User: The target is a DUF402 domain-containing protein from Kurthia.

Target sequence: MKLPPGITGFFDGSASFQMVDSKKFRSICYEVSMHPAIKLLTIQEATYPVNYMCAKFVFYNEPIQVVMNAYYPLFTTTVIAEDGHFVFCDLPEEFCLFEQHYQCITVEDLERMIEEHYLEQLSEVEREQVAFWKPERLGEVIFNAWD

Starting minibinder: MSEYERRYRKMVAAIIGAVAKKIKPENPEVAKRVMRLKGLLDTGIPDTPEEIDEILEEVLEILRREGLIPQ

In silico complex, binder last:
């Protein structure tokens, strides 16, 4: 899997990249929450330094969130560990509506350790950010909040 | 945004990145704050010379407050 340019949110100063439609994402979050086991709590927009939209739910009385890259229609489900890092989770069947509109990245792919061949399509400024922050997992580059 | 303004943003971002890299060994937390401002330029959201200048000035203010450049 090679990361496409601009996925990190750093576009080499170019304003030509378009964001994924956040209104559609909100719509889908609302529709998913009609399932009796799912309650939508909040939807957070992708605002720098965060490169993803985040919908927080309660699912069978446990917190879960859907994170969606702001620039590519790529998502996953996560829980937040006590230290604040993402624990990537397999997509529950009850959330499958997201897969009709967006691509779910597997936990296996998100957990891959960073290697140069994953990064070779990224822009120079994106690779500079990765070199500075030194994320450990591929999922931390796709969904980043470096500050 | 004109070609001139795009080059100016890239030049300012490069200067800020060099500063962050230079100060990082002894001032890692300050370097992170500076790199966050470079990252903002790298998103392309600041798109006027005035906005770019404001970000550079914020970097300089951070460095002054931390004693890394003269008042």
């Amino acid at each position: 899997m090679k990361l496409p340019p601009g996925i990190t949110g750093f576009f080499d100063g170019s304003a030509s990249f378009q964001m994924v439609d956040s209104k559609k994402f909100r719509s889908i979050c609302y529709e998913v929450s009609m399932h009796p086991a799912i309650k939508l709590l909040t939807i957070q927009e992708a605002t720098y330094p965060v490169n993803y939209m985040c919908a927080k739910f309660v699912f069978y009385n446990e917190p879960i969130q859907v994170v969606m890259n702001a620039y590519y229609p790529l998502f996953t489900t996560t829980v937040i560990a006590e230290d604040g890092h993402f624990v990537f989770c397999d997509l529950p069947e009850e959330f499958c509506l997201f897969e009709q509109h967006y691509q779910c990245i597997t936990v296996e792919d998100l957990e891959r350790m960073i290697e140069e061949h994953y990064l070779e399509q990224l822009s120079e400024v994106e690779r500079e950010q990765v070199a500075f922050w030194k994320p450990e997992r591929l999922g931390e580059v796709i969904f980043n909040a470096w500050d | 945004m004109s070609e001139y303004e795009r080059r100016y943003r890239k030049m300012v971002a490069a200067i800020i990145g060099a500063v962050a890299k230079k100060i990082k060994p002894e001032n890692p937390e300050v370097a992170k704050r500076v790199m966050r401002l470079k990252g903002l330029l790298d998103t392309g959201i600041p798109d006027t010379p005035e906005e770019i200048d404001e970000i550079l000035e914020e970097v300089l203010e951070i460095l002054r407050r931390e004693g890394l450049i003269p008042q």

Advisor: Every structure and outcome here is a prediction, and none rests on a binding measurement.

User: Is T43S expected to increase the binder's affinity for the target?

Advisor: No, a decrease is expected, so the starting design remains the reference. Thr43, in the binder's second helix, packs against the target's Tyr48. Serine lacks threonine's methyl group, which may support that packing, but the candidate has no reliable pose to confirm it.

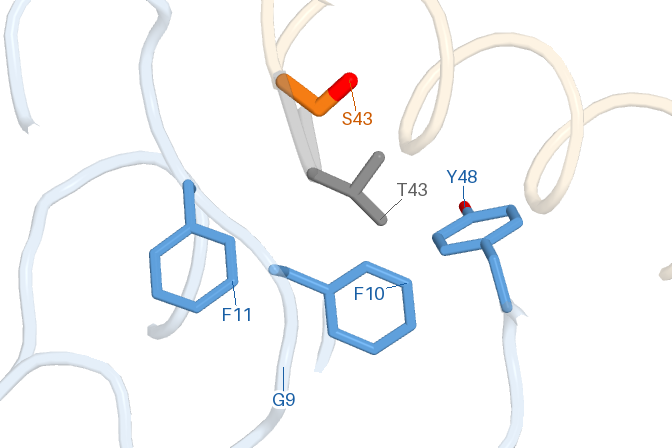
T43S near the target's Gly9, Phe10, Phe11 and Tyr48, with the old side chain gray, the new one orange and target residues blue. In every panel, a dashed line is a polar contact in that particular model; some don't hold up in repeat predictions, and the text doesn't count them.

User: Does G44S weaken or strengthen the binder's grip?

Advisor: It weakens the predicted grip. Gly44, in a binder loop, only grazes the target's Gly13, and the serine candidate's placement is uncertain. The loop may need glycine's small size or backbone freedom.

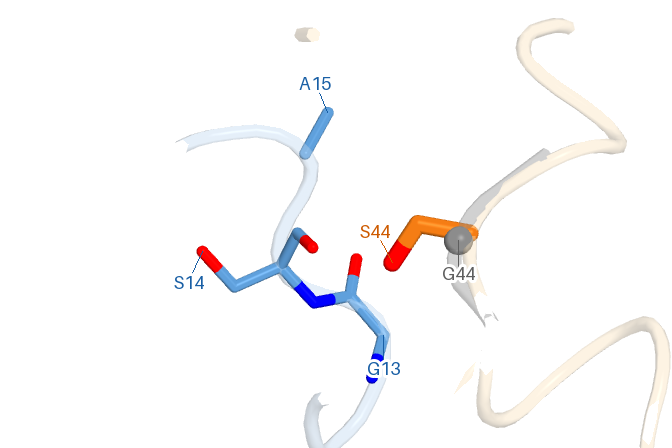
G44S laid onto the reference pose, beside the target's Gly13, Ser14 and Ala15.

User: If R6K were the only difference from the reference, would binding remain the same?

Advisor: Yes, it is predicted to stay about the same, and the swap is not kept. Arg6, in the binder's first helix, brushes the target's Gly13, Ser14 and Ala15. Lysine keeps the positive charge but makes no lasting contact, while the binder's Arg9 gains a hydrogen bond to the target's Asp12 backbone.

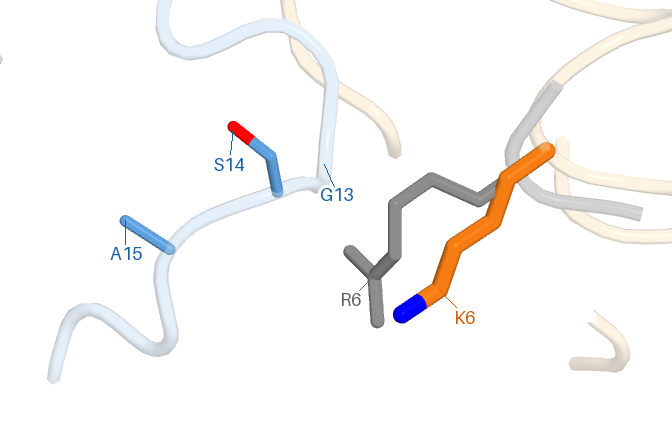
R6K beside the target's Gly13, Ser14 and Ala15.

User: Should the L40F candidate bind worse than the reference?

Advisor: No, it is predicted to bind better and becomes the reference. In the binder's second helix, both leucine and phenylalanine pack against the target's Tyr48 and hydrogen-bond to it through their backbone. An aromatic ring plausibly offers Tyr48 a broader surface. The binder's Lys10 also gains a salt bridge with the target's Asp12.

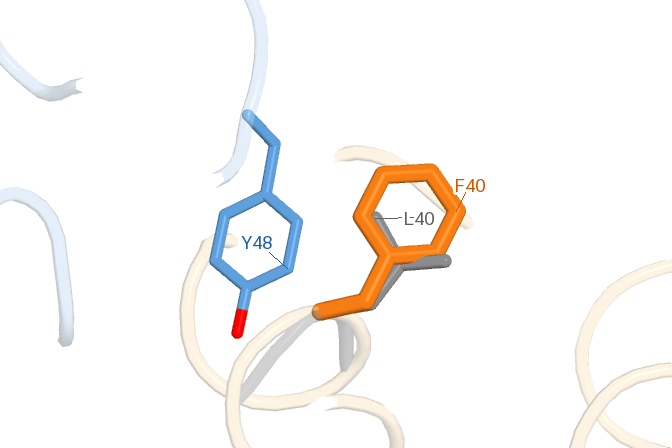
L40F beside the target's Tyr48.

User: Is F40Y expected to raise affinity?

Advisor: Yes, an increase is expected, and this candidate is the new reference. The packing and backbone hydrogen bond with the target's Tyr48 persist. Tyrosine adds a hydroxyl to the ring, but no new contact explains the gain.

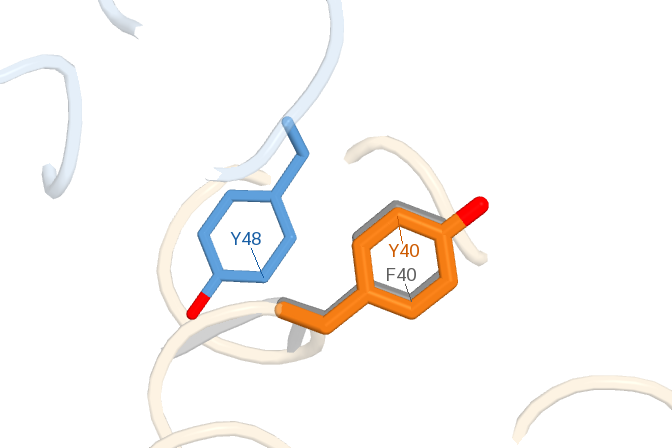
F40Y beside the target's Tyr48.

User: Does K38G tighten or loosen the grip?

Advisor: It loosens the modelled grip greatly. Lys38, in the binder's second helix, forms a salt bridge with the target's Glu128, and the glycine candidate has no dependable pose. Glycine removes the charge and also tends to destabilize helices, so both may contribute.

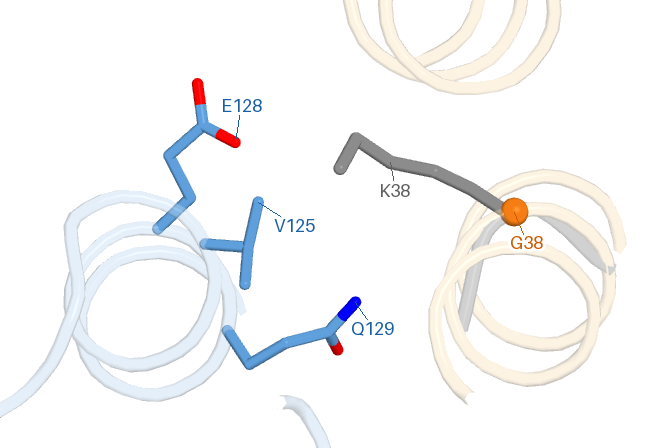
K38G laid onto the reference pose, near the target's Val125, Glu128 and Gln129.

User: With R9E as the only change, would binding stay the same?

Advisor: No, it is predicted to fall sharply. In the starting complex, Arg9 of the binder's first helix rests against the target's Gly13 and hydrogen-bonds to its backbone. The candidate cannot be placed with confidence. Glutamate cannot donate that bond, and the target's nearby Asp12 may repel it.

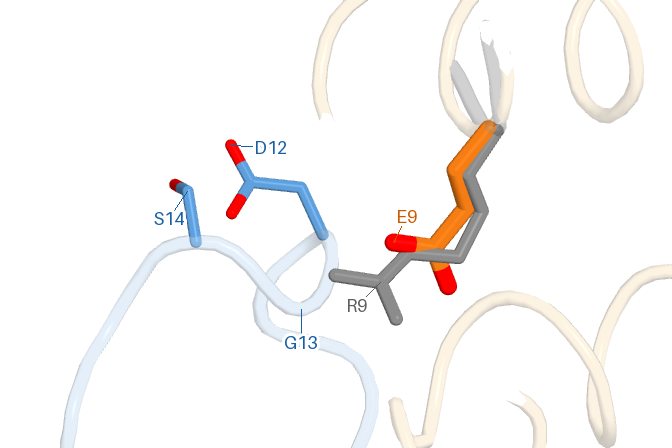
R9E laid onto the reference pose, near the target's Asp12, Gly13 and Ser14.

User: Should Y40A bind worse than the reference?

Advisor: Yes, far worse by prediction. Alanine still touches the target's Tyr48 and keeps the backbone hydrogen bond, while the binder's Lys32 loses its packing against the target's Phe132. A methyl group probably covers too little of Tyr48, consistent with both aromatic residues outdoing leucine here.

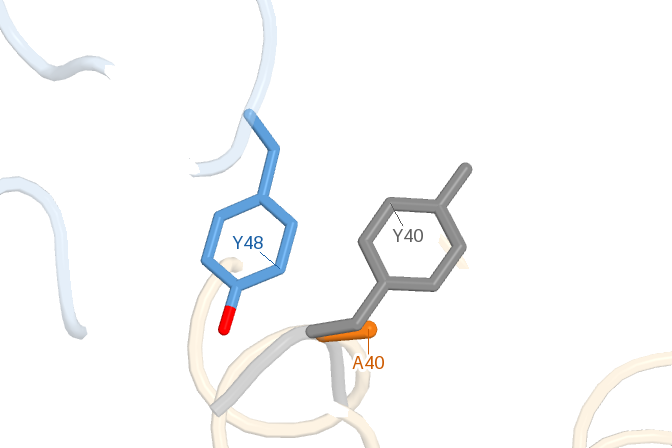
Y40A beside the target's Tyr48.

User: Is R36Y expected to increase affinity?

Advisor: No, a large decrease is expected. Arg36, in the binder's second helix, lies against the target's Tyr48, Pro49 and Asp147, and its backbone hydrogen-bonds to Tyr48. Tyrosine keeps all of this, though the binder's Lys32 loses contact with the target's Phe132. The contacts hardly explain so large a drop; a flexible, positive side chain may suit Asp147 better.

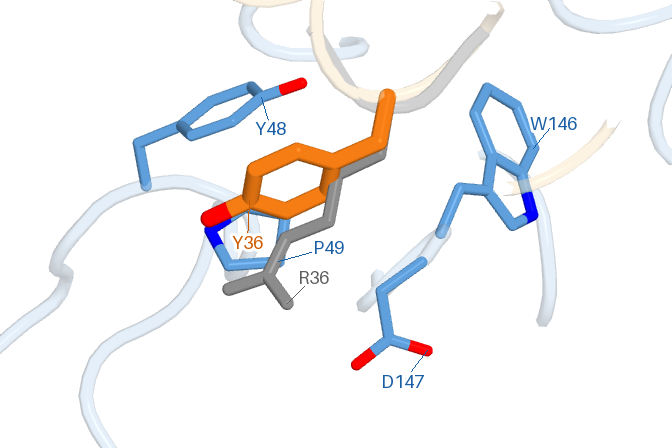
R36Y near the target's Tyr48, Pro49, Trp146 and Asp147.

User: Does K24E weaken or strengthen the grip?

Advisor: It weakens the computed grip. Lys24, in the binder's first helix, packs against the target's Phe132 and hydrogen-bonds to its backbone, close to the target's similarly charged Lys134. Glutamate removes that repulsion and keeps the packing, but loses the bond. The binder's Arg36 gains a salt bridge with the target's Asp147, while the binder's Asp42 loses a backbone hydrogen bond to the target's Asp12. The lost bonds seem to outweigh the gains.

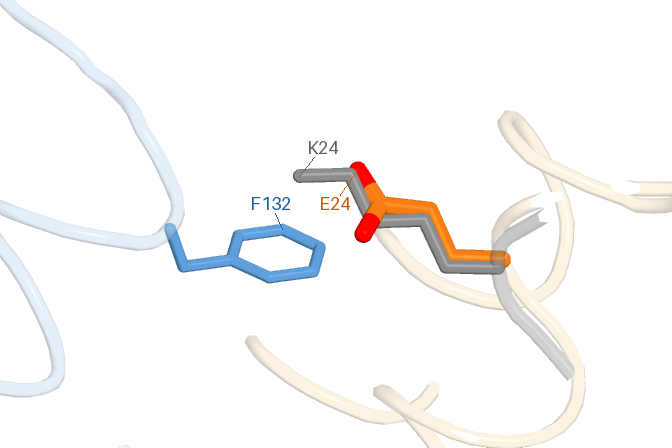
K24E beside the target's Phe132.

User: If R6E were the only difference, would binding hold steady?

Advisor: No, it is predicted to drop steeply. The binder's Arg6 skims the target's Gly13 and Ser14, whereas glutamate skims Asp12 and Ser14. Since lysine is tolerated here, charge probably matters more than these faint contacts, with glutamate bringing one acid close to another.

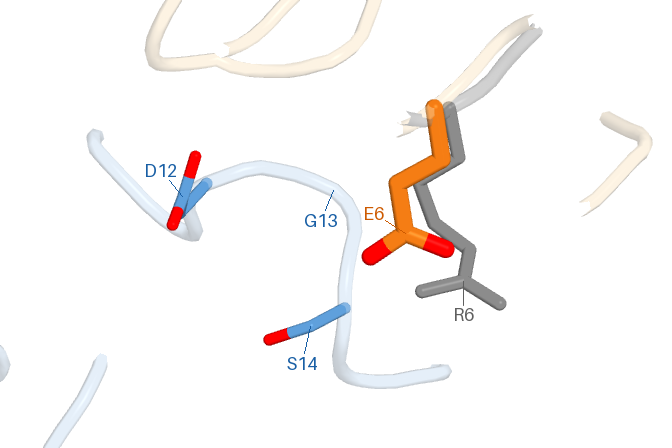
R6E near the target's Asp12, Gly13 and Ser14.

User: Should M35F bind worse than the reference?

Advisor: No, it is predicted to bind better and takes over as the reference. In the binder's second helix, methionine and phenylalanine both nestle against the target's Gln129, Phe132 and Trp133, and a flat ring may fit this aromatic patch more closely. The binder's Lys21 gains a salt bridge with the target's Glu128, and the binder's Lys24 is no longer close to the target's Lys134. The binder's Ala31 and Lys32 give up their packing against Phe132.

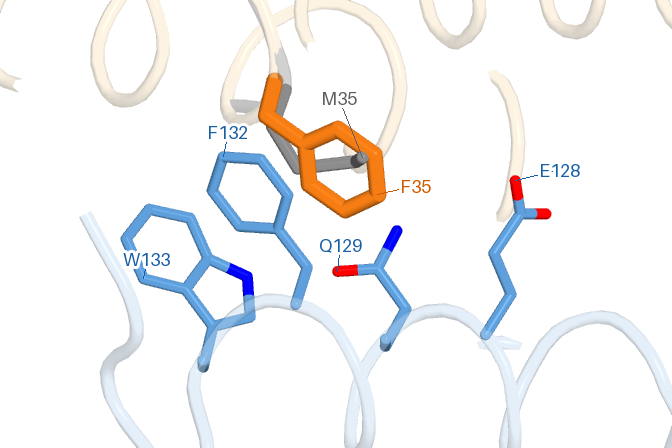
M35F near the target's Glu128, Gln129, Phe132 and Trp133.

User: Is K32E expected to improve affinity?

Advisor: No, a large decrease is expected. Lys32, in the binder's second helix, lies against the target's Trp133, and the glutamate candidate yields no trustworthy pose. A long, positive side chain suits a tryptophan ring, whereas an acid may be unwelcome there and near the target's Asp147.

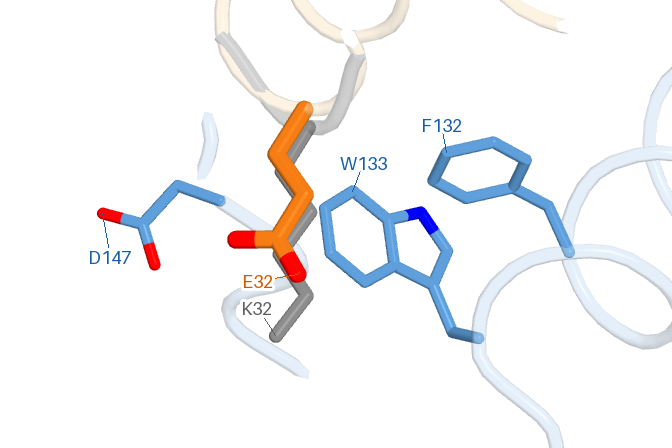
K32E near the target's Phe132, Trp133 and Asp147.

User: Does K32N strengthen or weaken the grip?

Advisor: It greatly weakens the predicted grip. Asparagine still touches the target's Trp133, but the binder's Asp42 loses its packing against the target's Phe10 and its hydrogen bond to the target's Gln129. A neutral residue faring badly too suggests that lysine's length or positive charge is itself useful.

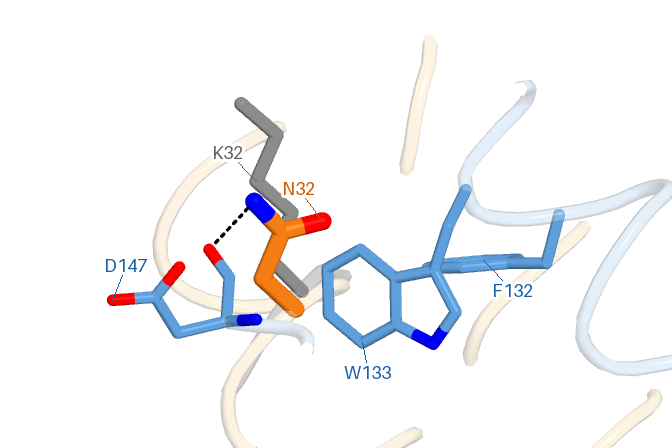
K32N near the target's Phe132, Trp133 and Asp147.

User: With K38L alone, would binding remain the same?

Advisor: No, it is predicted to decrease greatly. Leucine cannot form lysine's salt bridge with the target's Glu128, and the candidate's pose is unreliable. Because leucine suits helices well, the missing charge is the simplest explanation covering both this swap and K38G.

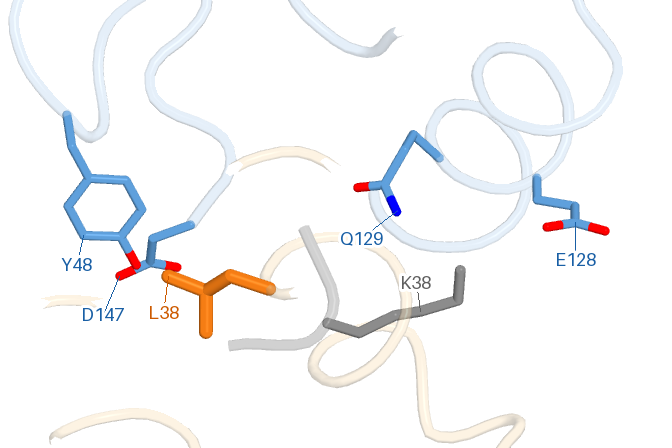
K38L near the target's Tyr48, Glu128, Gln129 and Asp147.

User: Should F35I bind worse than the reference?

Advisor: Yes, it is expected to bind far worse. The binder's Phe35 packs against the target's Gln129, Phe132 and Trp133, while the isoleucine candidate finds no convincing pose. Isoleucine is hydrophobic too, but it is shorter and branches next to the backbone, so it may fill the patch poorly.

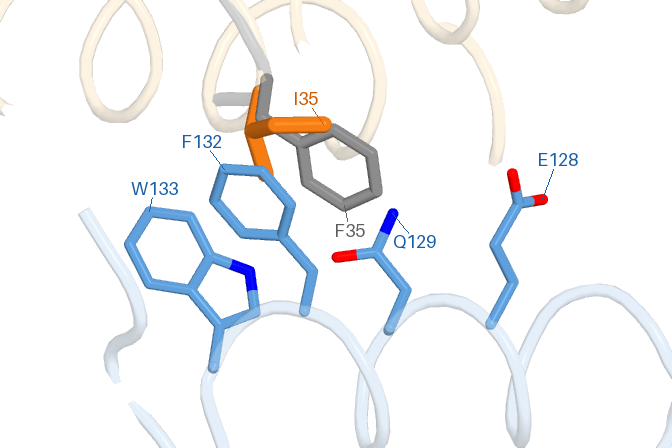
F35I laid onto the reference pose, near the target's Glu128, Gln129, Phe132 and Trp133.

User: Is F35L expected to increase affinity?

Advisor: No, a large decrease is expected. The leucine candidate has no secure pose to replace phenylalanine's packing against the target's Gln129, Phe132 and Trp133. Leucine branches farther out than isoleucine, so reach and shape may be the shared problem: methionine and phenylalanine both extend farther.

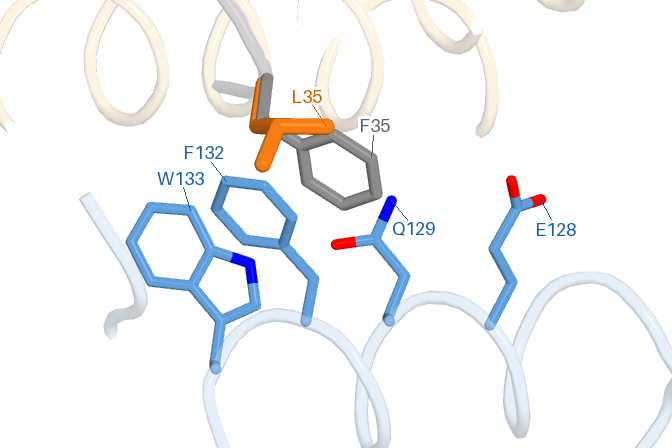
F35L laid onto the reference pose, near the target's Glu128, Gln129, Phe132 and Trp133.

User: Which design comes out best overall?

Advisor: The one carrying M35F and L40Y, the latter reached through phenylalanine. It is predicted to bind far better than the starting design, and its interface is modelled with confidence.

Final sequence: MSEYERRYRKMVAAIIGAVAKKIKPENPEVAKRVFRLKGYLDTGIPDTPEEIDEILEEVLEILRREGLIPQ

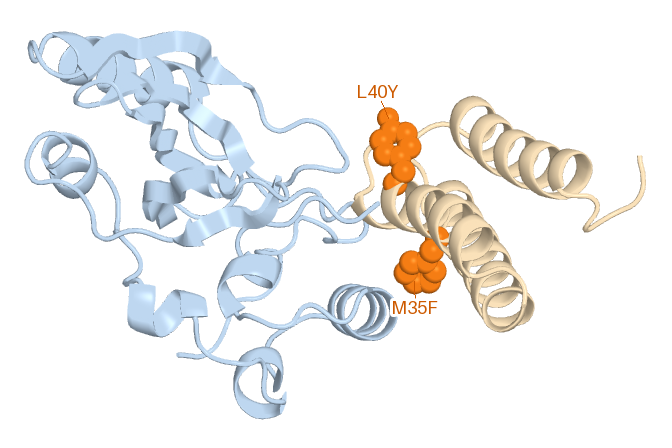
The whole final complex, with the target pale blue, the binder pale orange and the side chains changed by M35F and L40Y as orange spheres.

User: What does this target want from a binder?

Advisor: The predictions favor two aromatic anchors on the binder's second helix: Phe35 against the target's Gln129, Phe132 and Trp133, and Tyr40 against the target's Tyr48.

Around these they favor long, positive side chains: the binder's Lys38 paired with the target's Glu128, Lys32 on the target's Trp133, Arg36 by the target's Asp147, and Lys24 on the target's Phe132. Near the target's Asp12 loop, they favor arginine or lysine at binder position 6 and arginine at 9, although neither position makes a steady contact in the final model.

The binder's Thr43 and Gly44 are also preferred to serine. The binder's Asp42 touches the target's Phe10, Asp12, Val125 and Gln129, but no swap tests it.

The predictions argue against glutamate at binder positions 6, 9, 24 and 32, uncharged replacements at 32, 36 and 38, leucine or isoleucine at 35, and a small side chain at 40.